Interviewer: We start with a nanobody against a PDZ/DHR/GLGF domain protein from Protostomia.

The target: MIREYRMKHFKSTKNPVTWQTSADQRRLIGHMVLHKTENSISGGPGLKVAGGRRSDNGRLGAFITCVKPGSVADTIGRLKAGDEVLEWNGQVLQNATFEQVYEIISASKHESQVEIIVSRPSKLVVQ

The starting binder: EVQLVESGGGVVQPGGSLRLSCVASRINLGNYPNAWYRQTPGNQRDWLATIPPRGITSYADSVKGRFTVSRDNAKNTVYLQMNSLRPEDTALYYCRDIVNRYWGQGTLVTVSS

How does it sit?

Designer: It has no reliably predicted position, so its contacts are unknown. All structures and outcomes here come from computation, not assays. Numbering is sequential along each chain, without an antibody scheme, and mutations are always the binder's.

Interviewer: Thr50Tyr in CDR2 with Arg101Tyr in CDR3: keep or toss?

Designer: Toss; predicted binding worsens. The two aromatic rings bring no dependable pose.

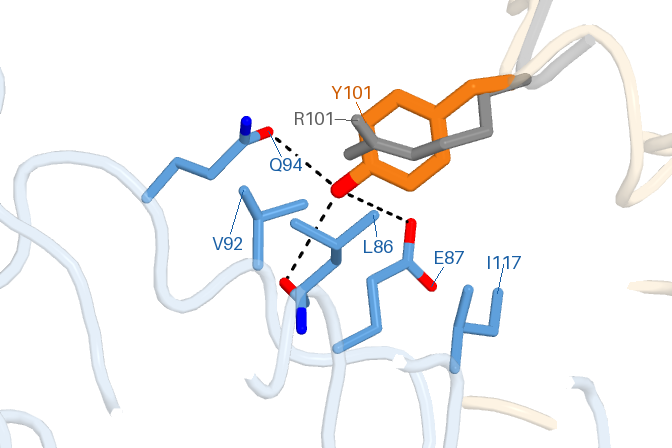
Arg101Tyr near target Leu86, Glu87 and Gln94, with the old side chain gray, the new orange and target residues blue. Here and below, any dashes link polar atoms that lie close in one sampled model; the discussion ignores those that don't recur across predictions.

Interviewer: Is Thr50Asn with Arg101Val an improvement on the start?

Designer: No, a predicted step backward. A positive charge goes, but no trustworthy contacts explain the result.

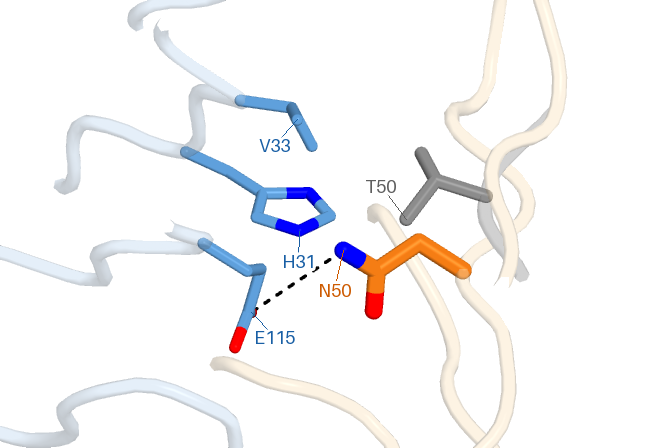
Thr50Asn with target His31, Val33 and Glu115.

Interviewer: My colleague thinks Ile98Glu, in CDR3, binds more poorly. True?

Designer: Yes, the prediction agrees. Placement stays uncertain, though a charge may be unwelcome in place of this hydrophobic side chain.

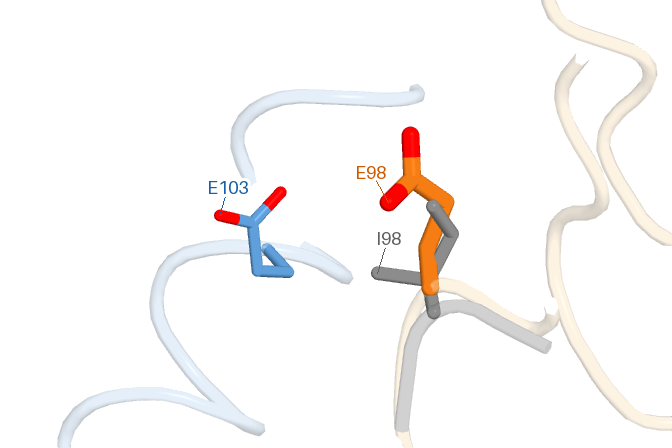
Ile98Glu, overlaid, with target Glu103.

Interviewer: Suppose Thr50Lys and Arg101Lys go in. What happens?

Designer: Predicted binding decreases. Position 101 stays positive and 50 becomes so, but neither lysine can be placed reliably.

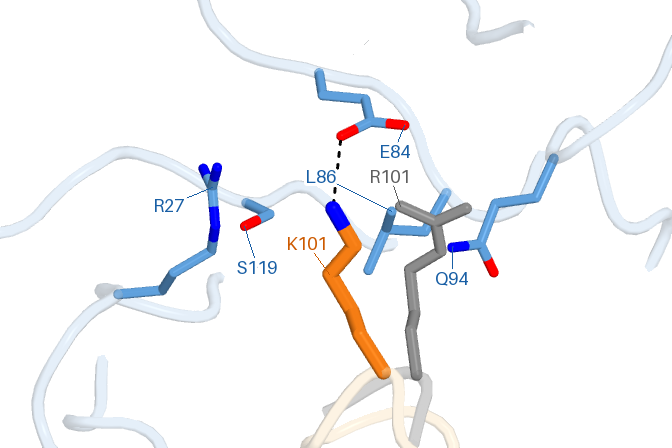
Arg101Lys, overlaid, with target Glu84, Leu86 and Gln94.

Interviewer: Is binding diminished by Ser58Asp, in CDR2?

Designer: Yes, in the prediction. The added acid has no clear partner, and the cause is unresolved.

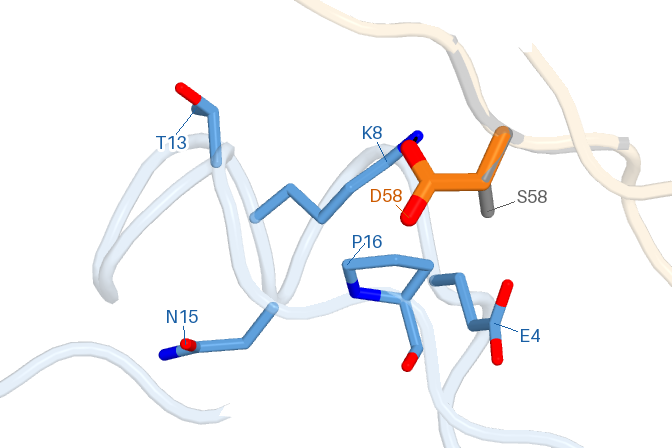
Ser58Asp, overlaid, with target Lys8, Asn15 and Pro16.

Interviewer: Arg96Asn with Asn100His, both in CDR3: keep or toss?

Designer: Toss; computed binding worsens. Losing the arginine's charge could matter, but the pose is too uncertain to say.

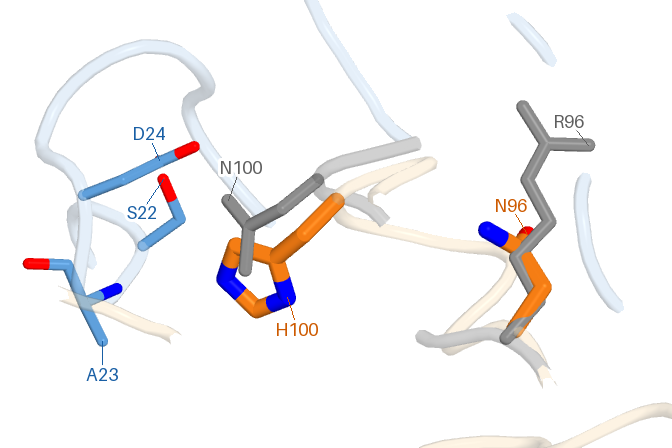
Asn100His and Arg96Asn, overlaid, with target Ser22, Ala23 and Asp24.

Interviewer: Does Arg101Asp alone improve on the start?

Designer: No, it is predicted to fall behind, again without a settled pose. Reversing this charge may be unfavorable.

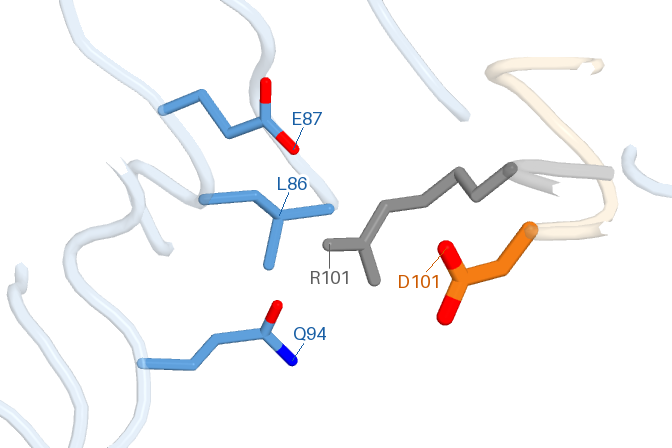
Arg101Asp with target Leu86, Glu87 and Gln94.

Interviewer: Is Ser58Asp with Asn100Tyr weaker, as my colleague suspects?

Designer: Yes, as modelled. No dependable contacts emerge, and since Ser58Asp loses alone too, the tyrosine's effect is unclear.

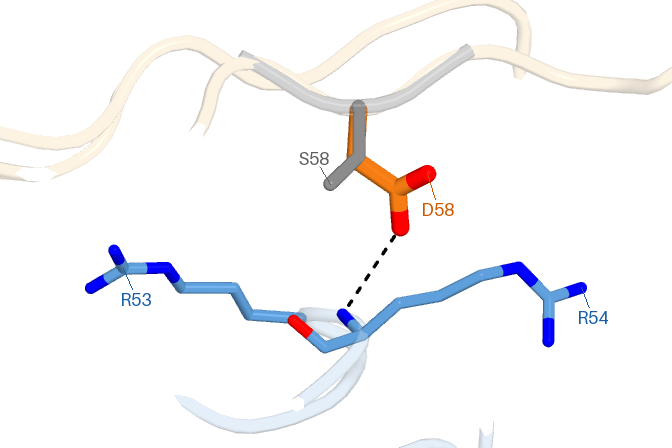
Ser58Asp, overlaid, with target Arg53 and Arg54.

Interviewer: What happens with Asn34Gln in CDR1 and Val99Ile in CDR3?

Designer: Predicted binding increases, making this the best design so far, and both mutations carry forward. A defined pose appears, with binder Ile99 against target Gln20, Ser22 and Ile29, while binder Gln34 makes no consistent contact. Isoleucine's extra carbon may fill that patch better, though neither mutation is tested alone.

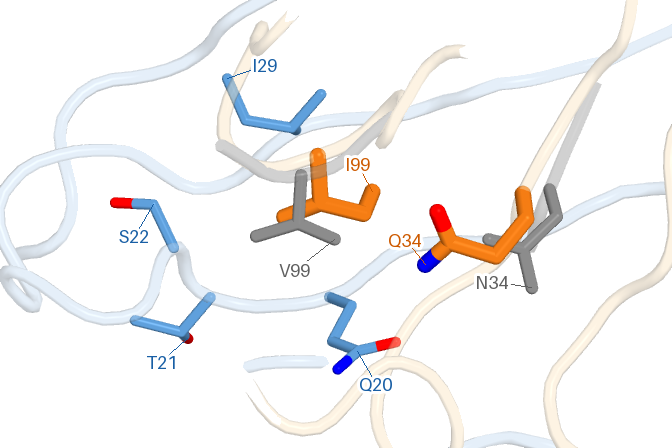
Val99Ile and Asn34Gln with target Gln20, Ser22 and Ile29.

Interviewer: In that design, CDR2's Pro53 grazes target Gln20. Does Pro53Ser diminish binding?

Designer: Yes, predicted binding falls, and the pose becomes uncertain. Proline's rigidity may help this version of the loop hold its shape.

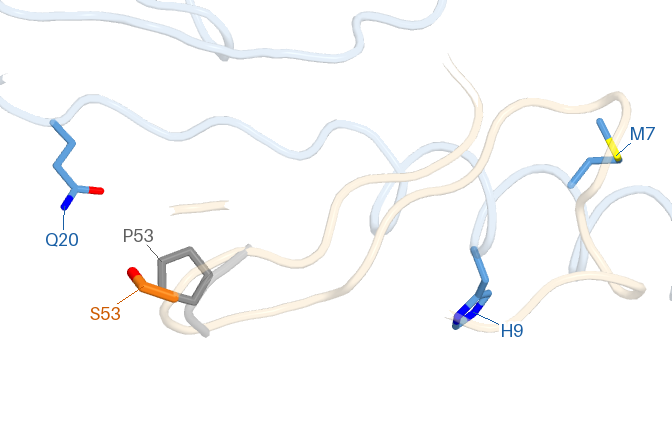
Pro53Ser with target Met7, His9 and Gln20.

Interviewer: Binder Tyr32 rests on target Gln20, while binder Arg101 lies against target Leu86 and hydrogen-bonds to Gln94. Tyr32Trp with Arg101Ile: keep or toss?

Designer: Toss; predicted binding worsens sharply, and no clear pose remains. Isoleucine's side chain cannot make that hydrogen bond, and tryptophan may crowd its site; either could be responsible.

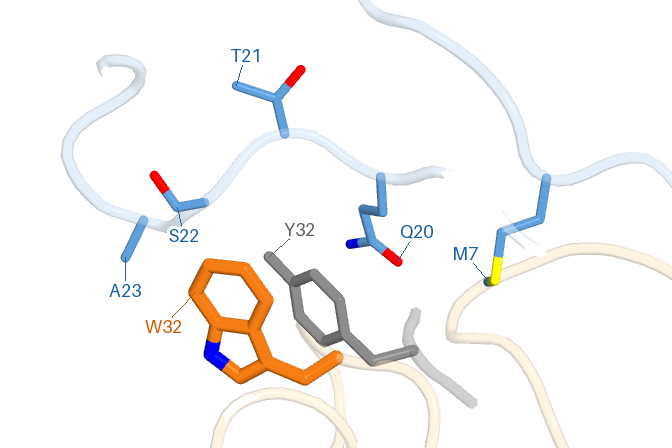
Tyr32Trp with target Gln20, Ser22 and Ala23.

Interviewer: Binder Arg54 has no regular partner, and binder Asn100 hydrogen-bonds to the backbone of target Ala23. Is Arg54Lys with Asn100Ser an improvement?

Designer: No, a predicted step backward, with placement in doubt. Serine may be too short to reach that backbone, though the lysine could contribute.

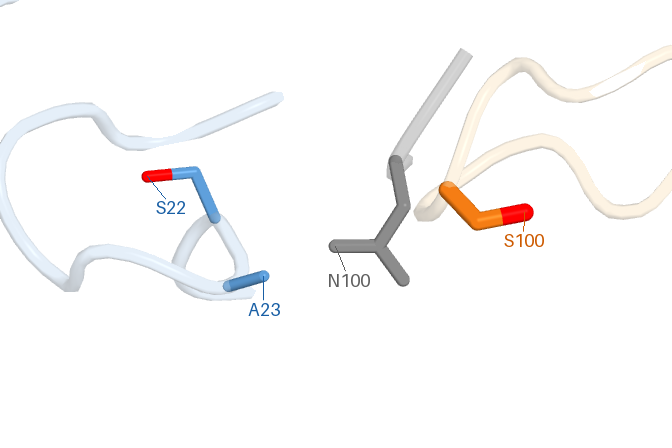
Asn100Ser with target Ser22 and Ala23.

Interviewer: Binder Arg96 forms a salt bridge with target Glu87. My colleague expects Arg96His to bind more poorly. Do you?

Designer: Yes, it is predicted to be far weaker, and loses its defined pose. Histidine is shorter and mostly neutral, so this single mutation suggests the salt bridge is an anchor.

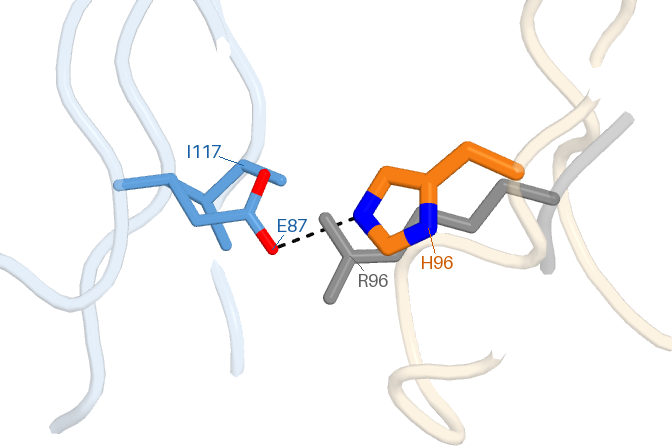
Arg96His with target Glu87 and Ile117.

Interviewer: Binder Thr50 leans on target His31, and binder Tyr59 has a backbone hydrogen bond with target Gln113. What if Thr50Phe and Tyr59Arg go in?

Designer: Computed binding decreases steeply, leaving no reliable pose. Phenylalanine may be too bulky beside that histidine, but the arginine's effect cannot be separated.

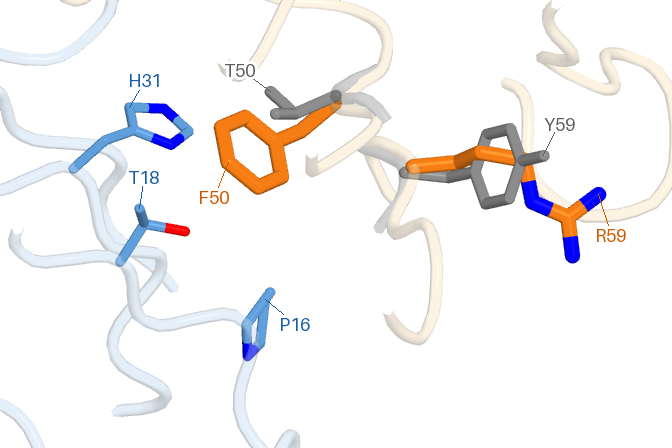
Thr50Phe and Tyr59Arg, laid onto the earlier pose, with target Pro16, Thr18 and His31.

Interviewer: Back to binder Pro53, brushing target Gln20, and its unpartnered neighbor Arg54. Is binding diminished by Pro53Ser with Arg54Ser?

Designer: No, predicted binding is enhanced, and both serines join the best design so far. Ser53 still only brushes target Gln20 and Ser54 finds no lasting partner, but the pose shifts, bringing binder framework Trp47 onto target His31. Since Pro53Ser alone loses, its effect seems to depend on its neighbor; perhaps the pair lets the loop settle differently.

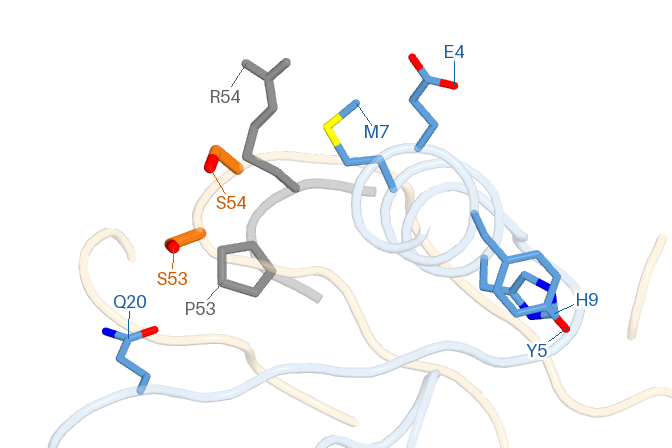
Pro53Ser and Arg54Ser with target Met7, His9 and Gln20.

Interviewer: CDR1's Pro33 sits against target Thr18. Pro33Leu: keep or toss?

Designer: Keep; predicted binding improves greatly, giving a new best design so far. Leu33 retains target Thr18 and also reaches His31. The longer hydrophobic side chain probably fills the space between these strand residues.

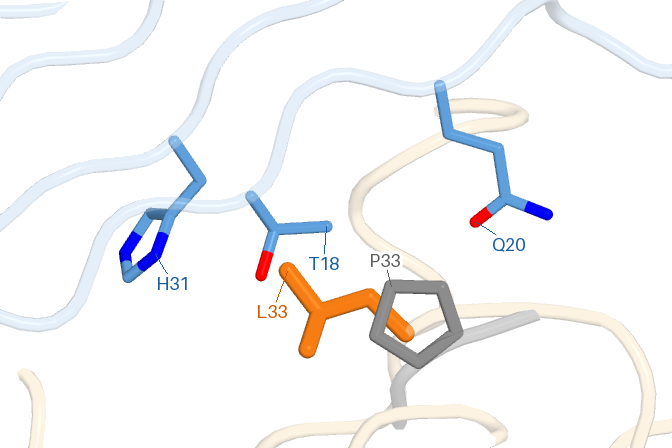
Pro33Leu with target Thr18, Gln20 and His31.

Interviewer: Binder Pro52 skims target Thr18, and binder Ile98 presses on target His31. Does the candidate with Pro52Val and Ile98Asn improve matters?

Designer: No, it is a large predicted step backward, with no settled pose. Polar asparagine may cover the histidine poorly, and removing proline may also loosen CDR2.

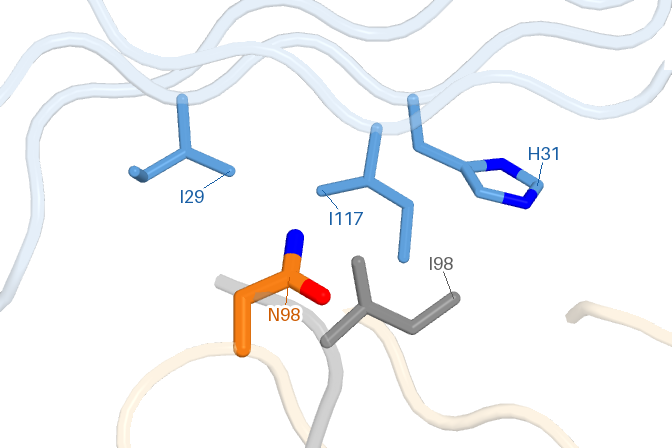
Ile98Asn, laid onto the earlier pose, with target Ile29, His31 and Ile117.

Interviewer: Binder Leu33 spans target Thr18 and His31. Is Leu33Ser weaker, as my colleague thinks?

Designer: Yes, according to the prediction. Ser33 only grazes target Thr18 and Gln20. Binder Trp47 also loses target His31, and binder Ile99 loses target Ser22, suggesting that leucine's bulk helps seat the wider interface.

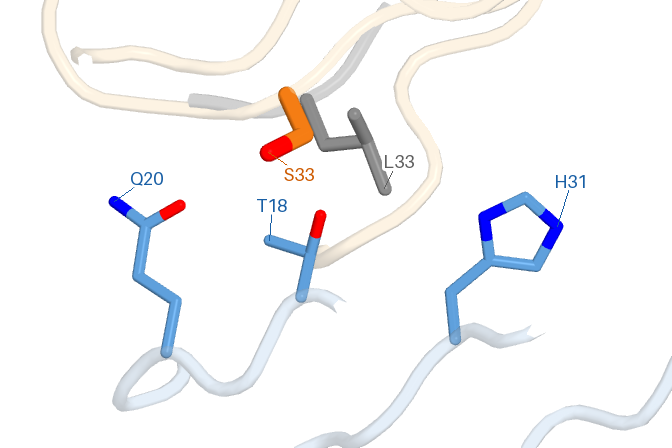
Leu33Ser with target Thr18, Gln20 and His31.

Interviewer: Binder Arg96 pairs with target Glu87, and binder Ile99 nestles against target Gln20, Ser22 and Ile29. What happens with Arg96Val and Ile99Gln?

Designer: Predicted binding drops sharply, and the binder can no longer be placed with confidence. Valine cannot form the salt bridge, and glutamine may fit isoleucine's patch poorly. Their shares of the loss are unknown.

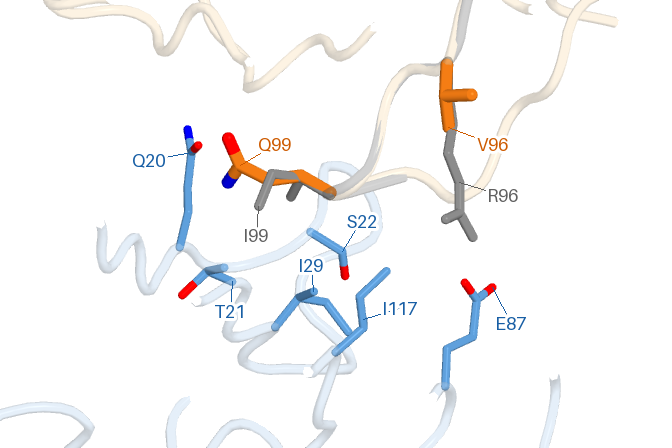
Ile99Gln and Arg96Val, laid onto the earlier pose, with target Gln20, Ile29 and Glu87.

Interviewer: Which design is best overall?

Designer: The one carrying Pro33Leu, Asn34Gln, Pro53Ser, Arg54Ser and Val99Ile. It is predicted to bind far better than the start, with a confidently modelled interface.

Its sequence: EVQLVESGGGVVQPGGSLRLSCVASRINLGNYLQAWYRQTPGNQRDWLATIPSSGITSYADSVKGRFTVSRDNAKNTVYLQMNSLRPEDTALYYCRDIINRYWGQGTLVTVSS

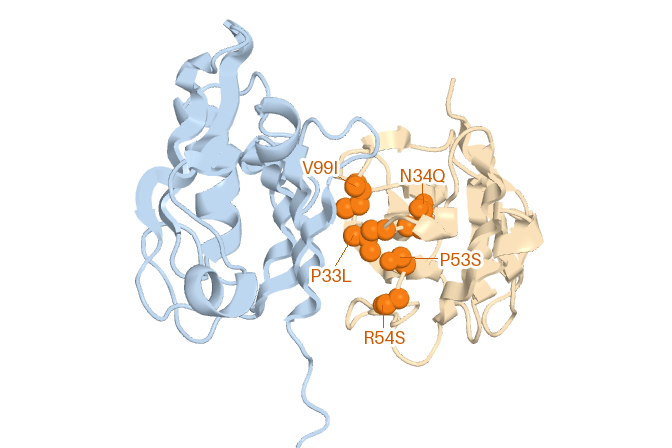
The final complex, target pale blue and binder pale orange, with side chains that differ from the start as orange spheres.

Interviewer: What does this target want from a binder?

Designer: The predictions favor hydrophobic cover over its strands. Binder Leu33, Trp47 and Ile98 surround target His31, while binder Tyr32 and Ile99 meet target Gln20. The framework takes part too, with Tyr37 hydrogen-bonding to target Glu115 and Gln44 resting on target Gln91.

They also favor polar partners with enough reach in CDR3: Arg96 for target Glu87, Asn100 for the backbone of target Ala23, and Arg101 for target Gln94. Serines at binder positions 53 and 54 are favored as a pair, despite little direct contact.

On the binder, the predictions argue against shrinking Leu33 to serine, giving up Arg96, or introducing Pro53Ser alone. Less firmly, because the evidence comes from paired mutations or uncertain poses, they discourage larger residues at 50, polar ones at 98 or 99, and aspartate at 58 or 101.